# Mutating an antibody against a Streptomyces I36 protein

The surface this antibody Fv covers is a patch of strands and loops, mixing charged and aromatic side chains, on a Streptomyces protein of peptidase inhibitor family I36. All structures and outcomes here are computed; none comes from an experiment.

Target: MPKHDPESCAIEHFCLYSRGQQEGARASYTKGTRDTALQNLPKGGWSAWNRTSEYWCLWTKPDYKGSKYRLNPGKKFDFEKIRSLLPSGDFRC

Starting design: VH: QVQLVESGGGVVQPGRSLRLSCAASGFTFSRTNMHWVRQAPGKGLEWVALISPNGGTKYYADSVKGRFTISRDNSKNTVYLQVNTLRAEDTALYYCARGVGDEISVSFTDLGYWGQGTLVTVSS VL: QSVLTQPPSVSAAPGQMVTISCSGSSSNIGKQGVSWYQHLPGTAPKLLIYDNNKRPSGIPDRFSGSKSGTSVTLGITGLQTGDEADYYCGTDDSDSDEGVFGGGTKLTVL

A model of the two together, with the target as the first chain:
Amino acid sequence: MPKHDPESCAIEHFCLYSRGQQEGARASYTKGTRDTALQNLPKGGWSAWNRTSEYWCLWTKPDYKGSKYRLNPGKKFDFEKIRSLLPSGDFRC
Amino acid sequence: QVQLVESGGGVVQPGRSLRLSCAASGFTFSRTNMHWVRQAPGKGLEWVALISPNGGTKYYADSVKGRFTISRDNSKNTVYLQVNTLRAEDTALYYCARGVGDEISVSFTDLGYWGQGTLVTVSS
Amino acid sequence: QSVLTQPPSVSAAPGQMVTISCSGSSSNIGKQGVSWYQHLPGTAPKLLIYDNNKRPSGIPDRFSGSKSGTSVTLGITGLQTGDEADYYCGTDDSDSDEGVFGGGTKLTVL
Repeated sequence: MPKHDPESCAIEHFCLYSRGQQEGARASYTKGTRDTALQNLPKGGWSAWNRTSEYWCLWTKPDYKGSKYRLNPGKKFDFEKIRSLLPSGDFRC
Repeated sequence: QVQLVESGGGVVQPGRSLRLSCAASGFTFSRTNMHWVRQAPGKGLEWVALISPNGGTKYYADSVKGRFTISRDNSKNTVYLQVNTLRAEDTALYYCARGVGDEISVSFTDLGYWGQGTLVTVSS
Repeated sequence: QSVLTQPPSVSAAPGQMVTISCSGSSSNIGKQGVSWYQHLPGTAPKLLIYDNNKRPSGIPDRFSGSKSGTSVTLGITGLQTGDEADYYCGTDDSDSDEGVFGGGTKLTVL
């Protein structure tokens, strides 16, 4: 019997959204991406929910370029257009 | 050089309101999270609020939710804290602060740059 | 009533070493990077340590941080009279979505 996930982002995943406030199309990651266009976000991500136990680094351009953000475990946040992201192994990007 | 200068504190009666301001310089304000932290007399530090660079995301301590509003005007390099329905326990020195790193960090407590604070006294 | 627990005071002689502890829970210290602040009366707090064990530029290496489980420790070696201050640990709490600080530890250099 399948269980419904009452939340839009599964635990242990980093979710990126096409609009602010976790709205719109959603891409879900465990290892990040060099380019969000590869995962149903051709125009990038505008908000996120970090449901992992790791800090994540996010960039406004593909290939980890442009302005960078860092999002703590458990946090939701609205960003500039995000195009690449990775979990952080060292708290910092 | 990063500078943060708070203003707008004063002595007010319970139930009244104030608007605190923090003028920022020496960094790209429009790309930086801003925070308020306060310290009541004889007490420790208490984080109060965070606002994202475009103002789209705001976080508040439970002790101030529904009473305080953080906002910013990027054209004036200024962050604000509207403090409404003031109580005696809101008496404190209010600091604005920003994080230590070059990235836009959502951390509430890795605050590397602080102003001098502005004092709010709530007395009857 | 602080979410993070610190001893109220510690003391040691100039040139000696002290440690200051800070205890929390799995939703804060257990998951999040921890910072330490020095607060001298009449000045703004000064960041000494972030991300558990990293020092900002300008902080000498006689200040150190470490984490074990849900507790962190600030170490200060080569104590100087100018180190006499209040010290706070701080971190994020993922259950409450708040920043949290310890109650502070007063260091006296005797």

Binder residues are marked HC (heavy chain) or LC (light chain); unmarked residues are the target's. Numbering is sequential along each chain. Each round is built on, and compared with, the best design so far.

## Round 1: alanine in place of HC Ser107

Problem: HC Ser107, in CDR-H3, grazes Arg70 and Asn72. How does this mutation alter the interaction?

Solution: The predicted interaction is essentially unaltered, so serine stays. Alanine's backbone hydrogen-bonds to Asn72, and the hydroxyl seems dispensable.

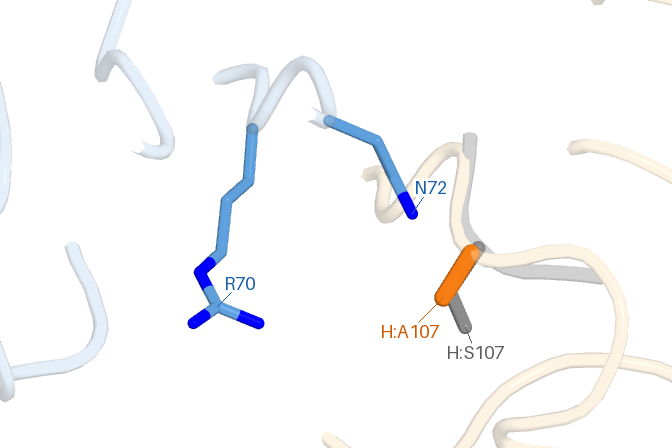
Alanine in place of HC Ser107 near Arg70 and Asn72, with old side chains gray, new ones orange and target residues blue. Only one of the repeated predictions is pictured each time, with dashes for its possible hydrogen bonds; the text follows the consensus of the predictions, so the two can differ.

## Round 2: histidine in place of LC Tyr50

Problem: Framework residue LC Tyr50 rests against Arg92. Would histidine strengthen the grip?

Solution: No, predicted binding stays roughly level, and tyrosine remains. Histidine hydrogen-bonds to Arg92, but LC Gln32 loses its bond to Tyr55, perhaps cancelling any gain.

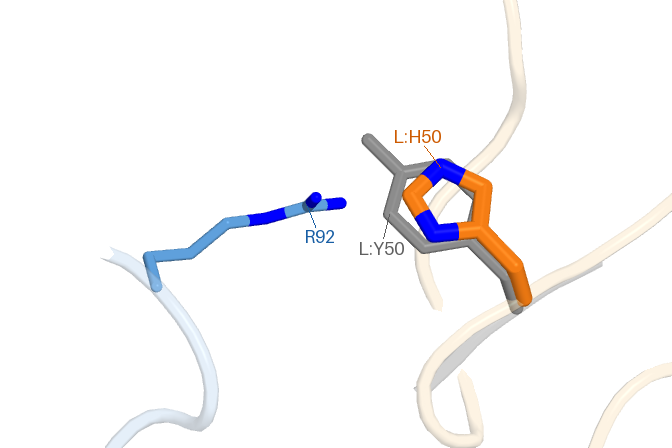
Histidine in place of LC Tyr50, beside Arg92.

## Round 3: proline in place of HC Gly101, valine in place of HC Ile104

Problem: In CDR-H3, HC Gly101 skims Arg92, while HC Ile104 lies on Tyr69 and pairs its backbone with Lys68 and Arg70. What follows for binding?

Solution: Predicted binding is reduced, and both are dropped. No reliable pose emerges to explain why.

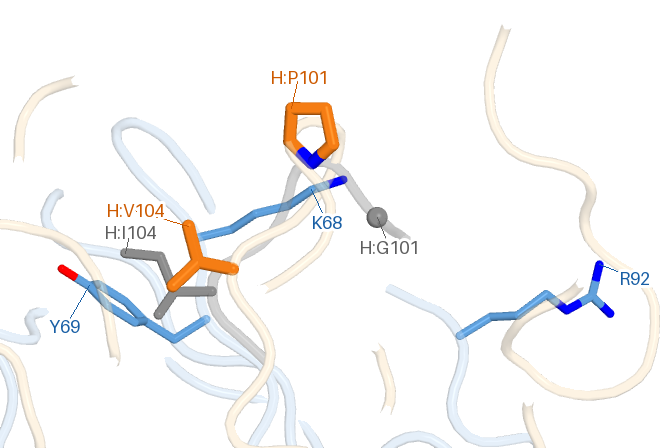
Valine in place of HC Ile104 and proline in place of HC Gly101, with Lys68, Tyr69 and Arg92.

## Round 4: valine in place of HC Leu50, glutamine in place of HC Tyr59

Problem: In CDR-H2, HC Leu50 brushes Phe77 and HC Tyr59 hydrogen-bonds to the Lys76 backbone. If only improvements merit budget, does this pair qualify?

Solution: It doesn't; predicted binding goes down. The pose is uncertain, though shorter side chains may fall short of this strand.

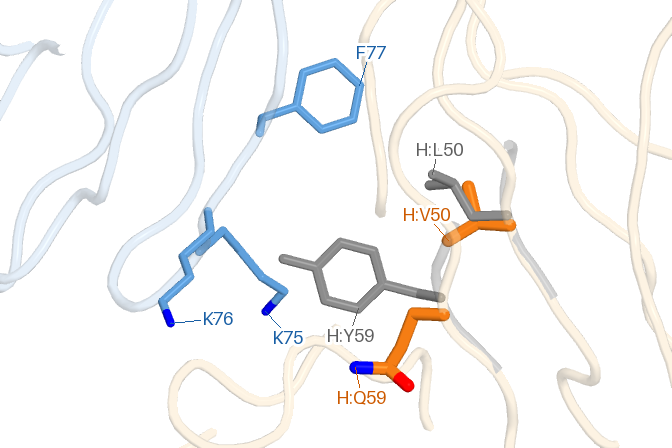
Glutamine in place of HC Tyr59 and valine in place of HC Leu50, overlaid on the earlier pose near Lys76 and Phe77.

## Round 5: asparagine in place of HC Gly101, glutamate in place of LC Asp92

Problem: HC Gly101 skims Arg92, and LC Asp92, in CDR-L3, hydrogen-bonds to Asn72. With these mutations, would binding get stronger?

Solution: No, it is predicted to weaken greatly, and both are discarded. Without a dependable pose, the cause is unclear.

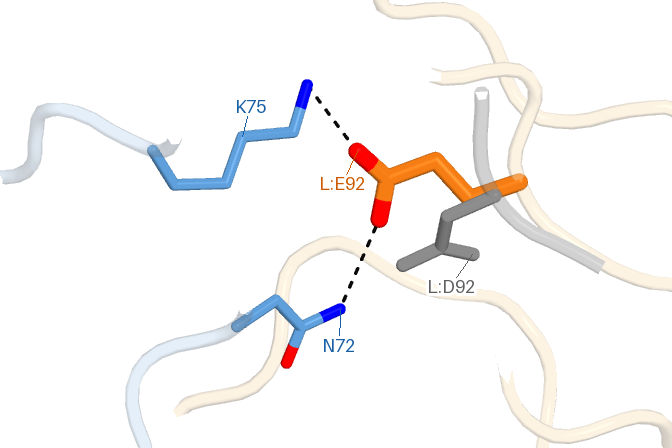
Glutamate in place of LC Asp92, near Asn72 and Lys75.

## Round 6: threonine in place of HC Tyr59, alanine in place of HC Ser107

Problem: HC Tyr59 bonds to the Lys76 backbone; HC Ser107 grazes Arg70 and Asn72. How is the favourability of binding affected?

Solution: It goes down in the prediction, with no trustworthy pose, so neither is kept. Alanine alone was neutral, which points to the lost tyrosine.

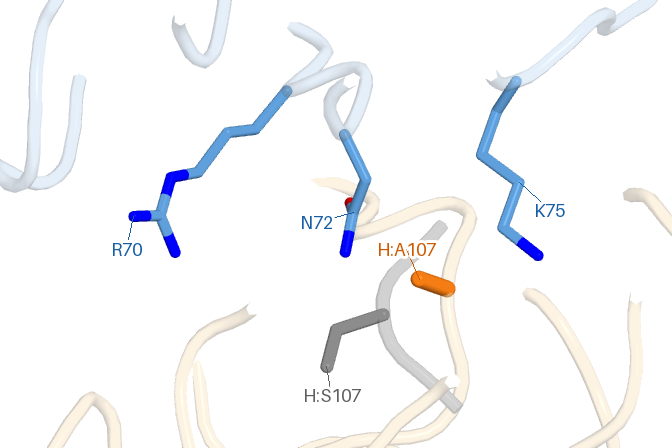
Alanine in place of HC Ser107, with Arg70, Asn72 and Lys75.

## Round 7: aspartate in place of HC Val106, leucine in place of HC Ser107

Problem: HC Val106 nestles against Leu71 and Phe77 and pairs its backbone with Arg70, which HC Ser107 grazes. How does the interaction change?

Solution: The predicted interaction is sharply diminished, and both are dropped. The pose is unresolved; burying a charge among hydrophobic residues is plausibly costly, though leucine may contribute.

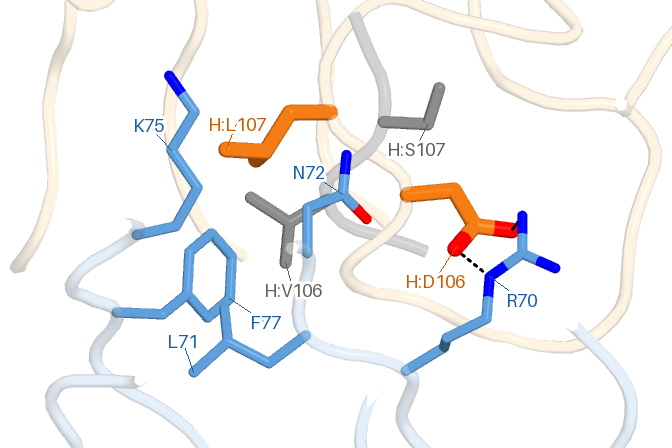
Aspartate in place of HC Val106 and leucine in place of HC Ser107, with Arg70, Leu71 and Phe77.

## Round 8: methionine in place of HC Thr57, tyrosine in place of LC Asp51

Problem: HC Thr57 touches Phe77 and bonds to the Asp78 backbone. LC Asp51, in CDR-L2, salt-bridges Arg70 and Arg92 and touches Phe91. Would the grip strengthen?

Solution: No, the predicted grip is far weaker, so neither stays. No firm pose results, but removing the arginines' acidic partner is a likely cost.

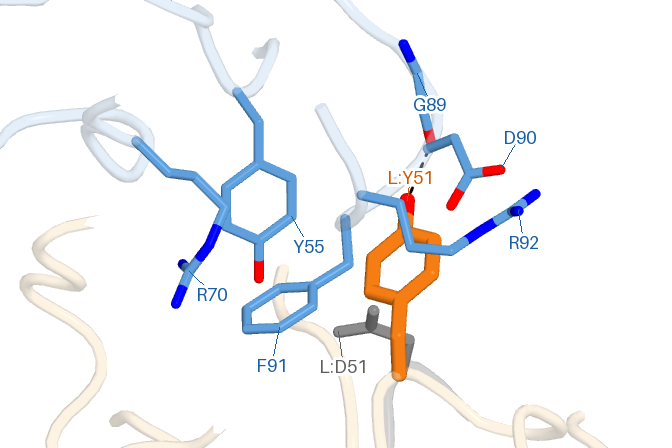
Tyrosine in place of LC Asp51, near Arg70, Phe91 and Arg92.

## Round 9: proline in place of LC Lys31, tryptophan in place of LC Tyr50

Problem: LC Lys31, in CDR-L1, brushes Ser53, Tyr55 and Pro73; LC Tyr50 rests on Arg92. What is the consequence for binding?

Solution: Predicted binding is greatly reduced, and both are discarded. With no credible pose, loop strain and crowding are only guesses.

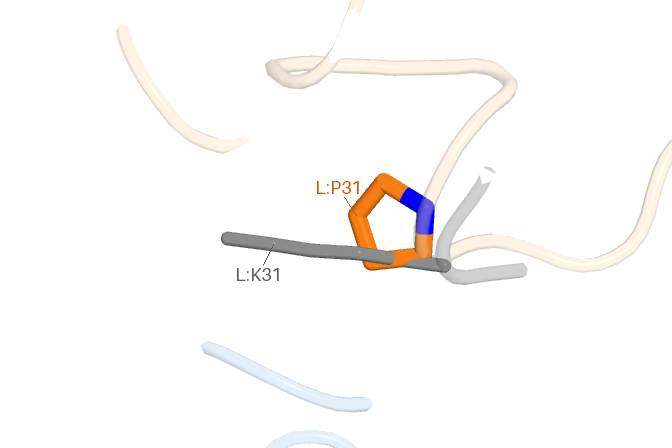
Proline in place of LC Lys31, with no target residue close enough to draw.

## Round 10: leucine in place of LC Gly33

Problem: LC Gly33, in CDR-L1, hydrogen-bonds to Tyr55 through its backbone. Does leucine earn a place in the budget?

Solution: It does; predicted binding goes up, making this the best design so far. Leucine keeps the bond and packs against Tyr55 and Asp90, probably filling space glycine left empty. HC Val106 gains contact with Lys75, while HC Ser105 loses its bond to Arg70.

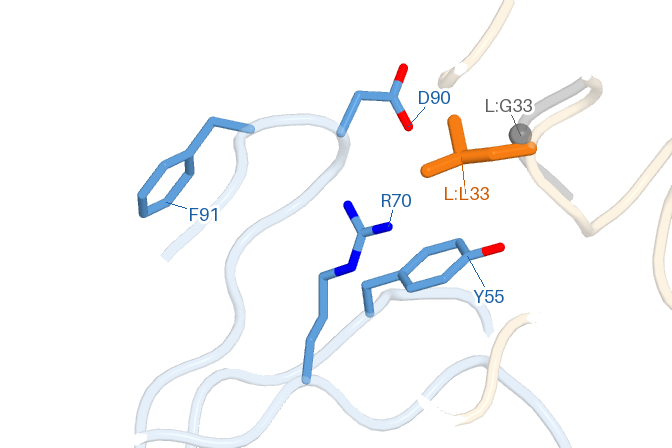
Leucine in place of LC Gly33, with Tyr55, Asp90 and Phe91.

## Round 11: proline in place of HC Leu50, histidine in place of HC Thr57

Problem: HC Leu50 brushes Phe77; HC Thr57 touches it and bonds to the Asp78 backbone. Would this variant bind more strongly?

Solution: No, predicted binding weakens, and neither is kept. Histidine preserves threonine's contacts, but proline makes no lasting contact. HC Pro53, HC Gly56 and HC Tyr59 let go of Phe77, Gln21 and Lys76 respectively, suggesting that CDR-H2 shifts.

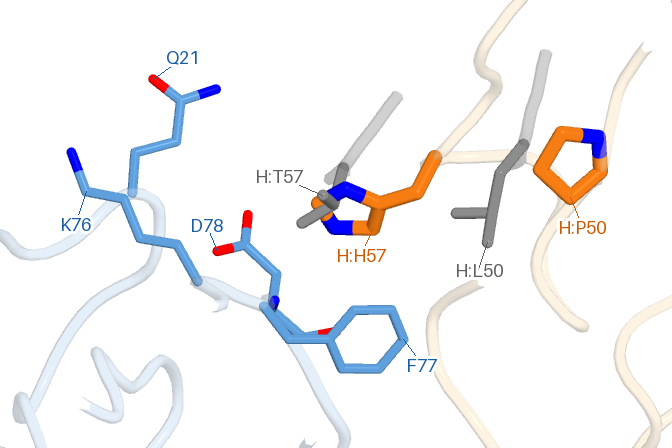
Histidine in place of HC Thr57 and proline in place of HC Leu50, near Phe77 and Asp78.

## Round 12: glutamate in place of HC Asn54, alanine in place of HC Gly101

Problem: HC Asn54, in CDR-H2, grazes Asp78 and Phe79; HC Gly101 skims Arg92. How is favourability affected?

Solution: It is about the same in the prediction, so neither is adopted. Alanine leans on Arg92, glutamate finds no stable partner, and the salt bridge to Lys75 passes from LC Asp97 to LC Asp92, apparently an even trade.

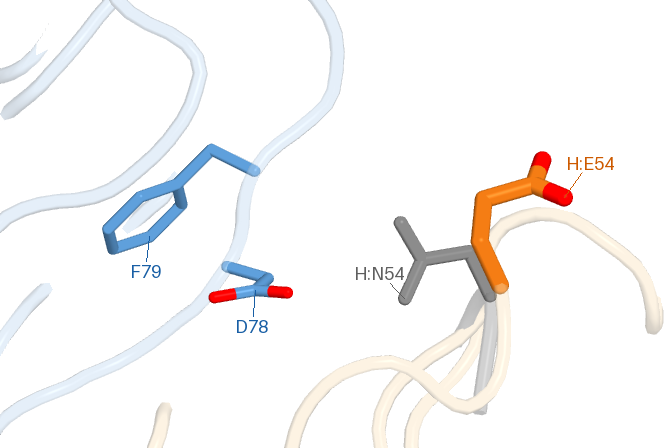
Glutamate in place of HC Asn54, near Asp78 and Phe79.

## Round 13: arginine in place of LC Asp97

Problem: LC Asp97, in CDR-L3, salt-bridges Lys75. How does reversing its charge alter the interaction?

Solution: The predicted interaction is diminished, so aspartate stays. Arginine bonds to the Gly74 backbone and HC Arg31 pairs with Glu80, but these apparently cannot offset a positive charge replacing the partner of Lys75.

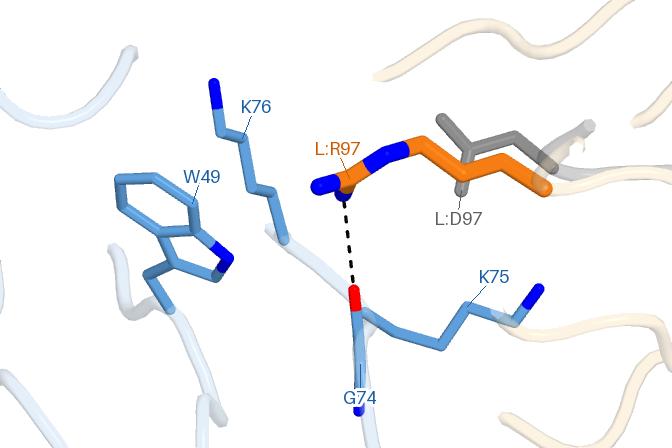
Arginine in place of LC Asp97, near Gly74 and Lys75.

## Round 14: leucine in place of LC Asp51, threonine in place of LC Asp92

Problem: LC Asp51 salt-bridges Arg70 and Arg92; LC Asp92 bonds to Asn72. Would these mutations tighten the grip?

Solution: No, the predicted grip is much weaker, and both are dropped. The pose is undetermined, but stripping acids from a basic patch is a plausible cause.

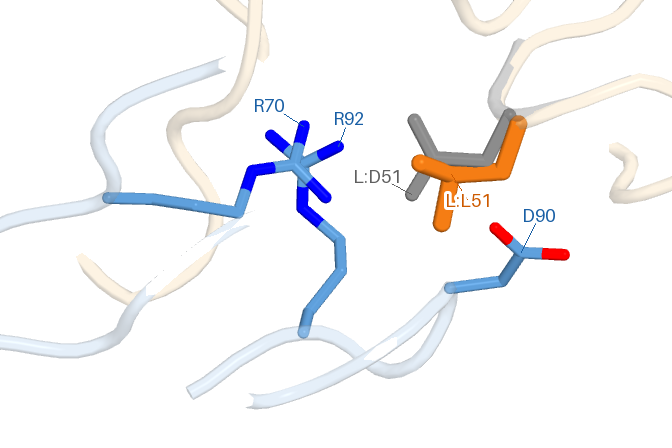
Leucine in place of LC Asp51, overlaid on the earlier pose near Arg70 and Arg92.

## Round 15: phenylalanine in place of HC Pro53, tyrosine in place of HC Ile104

Problem: HC Pro53 rests on Phe77. HC Ile104 lies on Tyr69 and pairs its backbone with Lys68 and Arg70. What follows for binding?

Solution: Predicted binding is enhanced, and both carry forward. Phenylalanine spreads over Tyr69, Phe79 and Glu80; tyrosine stays on Tyr69 without the backbone bonds. HC Leu50 settles on Phe77 and HC Val106 on Phe79. Broader aromatic packing probably helps, though the credit cannot be divided.

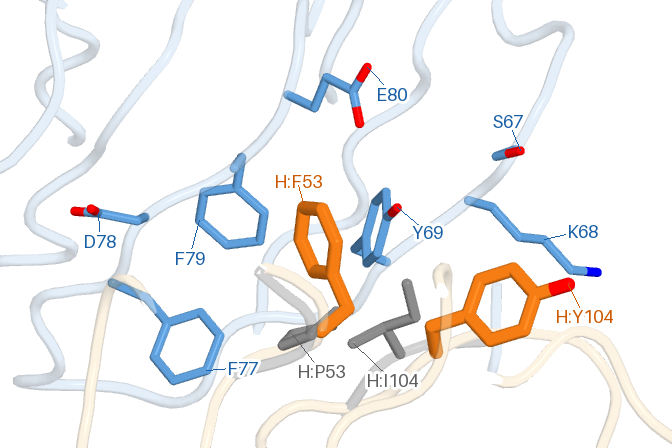
Tyrosine in place of HC Ile104 and phenylalanine in place of HC Pro53, with Tyr69, Phe79 and Glu80.

## Round 16: asparagine in place of LC Gln32, tyrosine in place of LC Lys54

Problem: LC Gln32 hydrogen-bonds to Tyr55, Asn72 and the Pro73 backbone; LC Lys54, in CDR-L2, brushes Asp90 and Arg92. Does this pair qualify for the budget?

Solution: It qualifies; predicted binding goes up, and both carry forward. Asparagine retains only the Asn72 bond, while tyrosine lies against Arg92, which may suit a ring better than another positive charge. Hydrogen bonds also form at Asp78, Lys75 and Pro73 and break at Gln21 and Arg70, so neither mutation can claim the gain.

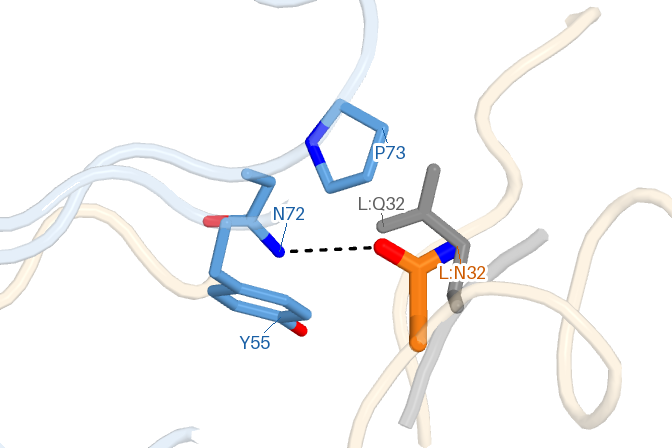
Asparagine in place of LC Gln32, with Tyr55, Asn72 and Pro73.

## Round 17: aspartate in place of HC Ser52, threonine in place of HC Asn54

Problem: In CDR-H2, HC Ser52 sits against Phe77, and HC Asn54 now hydrogen-bonds to Asp78. Would this variant bind more strongly?

Solution: No, predicted binding weakens greatly, and neither stays. Aspartate still touches Phe77 but probably repels nearby Asp78, which threonine only grazes. Packing on Phe79 and the bond from LC Asn32 to Asn72 also disappear.

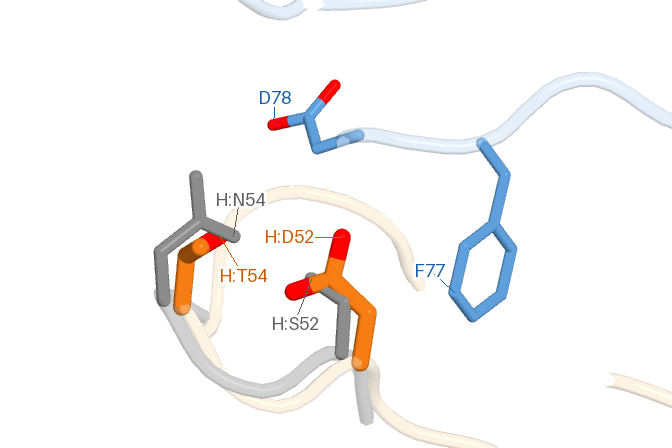
Aspartate in place of HC Ser52 and threonine in place of HC Asn54, near Phe77 and Asp78.

## Round 18: aspartate in place of HC Ser107

Problem: HC Ser107 now grazes Asn72 and Lys75. How does aspartate affect favourability?

Solution: It goes down in the prediction, so serine stays. Aspartate salt-bridges Arg70, but HC Val106 loses its hold on Lys75, suggesting that the new bridge pulls the loop askew.

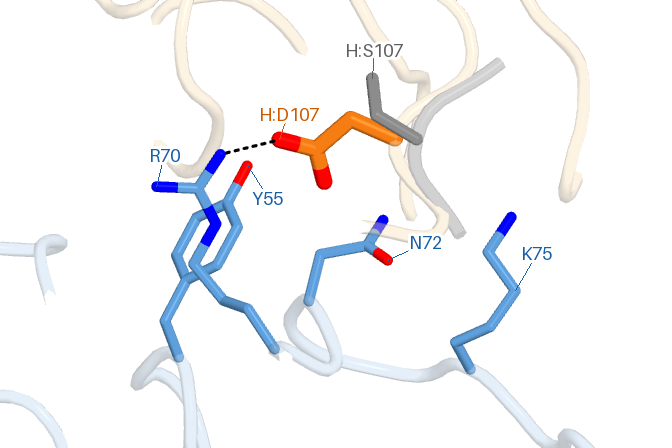
Aspartate in place of HC Ser107, with Arg70, Asn72 and Lys75.

## The resulting design

The best overall is the round 16 design, carrying HC Phe53, HC Tyr104, LC Asn32, LC Leu33 and LC Tyr54. It is predicted to bind far better than the start, with moderate confidence in its interface.

Final design: VH: QVQLVESGGGVVQPGRSLRLSCAASGFTFSRTNMHWVRQAPGKGLEWVALISFNGGTKYYADSVKGRFTISRDNSKNTVYLQVNTLRAEDTALYYCARGVGDEYSVSFTDLGYWGQGTLVTVSS VL: QSVLTQPPSVSAAPGQMVTISCSGSSSNIGKNLVSWYQHLPGTAPKLLIYDNNYRPSGIPDRFSGSKSGTSVTLGITGLQTGDEADYYCGTDDSDSDEGVFGGGTKLTVL

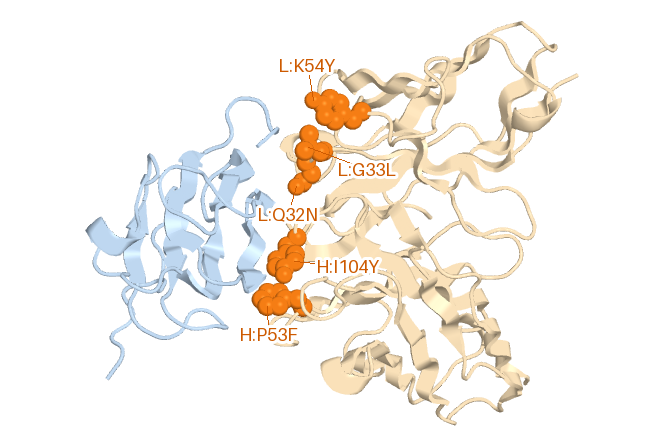
The final complex, with the target pale blue, the binder pale orange and mutated side chains as orange spheres.

## What this target wants

The predictions favor hydrophobic cover for Leu71, Phe77 and Phe79, centred on HC Val106, with rings at HC 53 and HC 104 against Phe79 and Tyr69. They favor leucine at LC 33 against Tyr55, and tyrosine at HC 59 reaching the Lys76 backbone. Around Arg70 and Lys75 they favor keeping LC Asp51, LC Asp92 and LC Asp97, with LC Tyr54 against Arg92 and LC Asn32 bonded to Asn72. Much of this rests on paired mutations.

They disfavor an acid at HC 52 beside Asp78, a charge at HC 106 and a positive residue at LC 97. They also favor keeping HC 107 small and neutral, since even a new salt bridge there accompanies weaker predicted binding.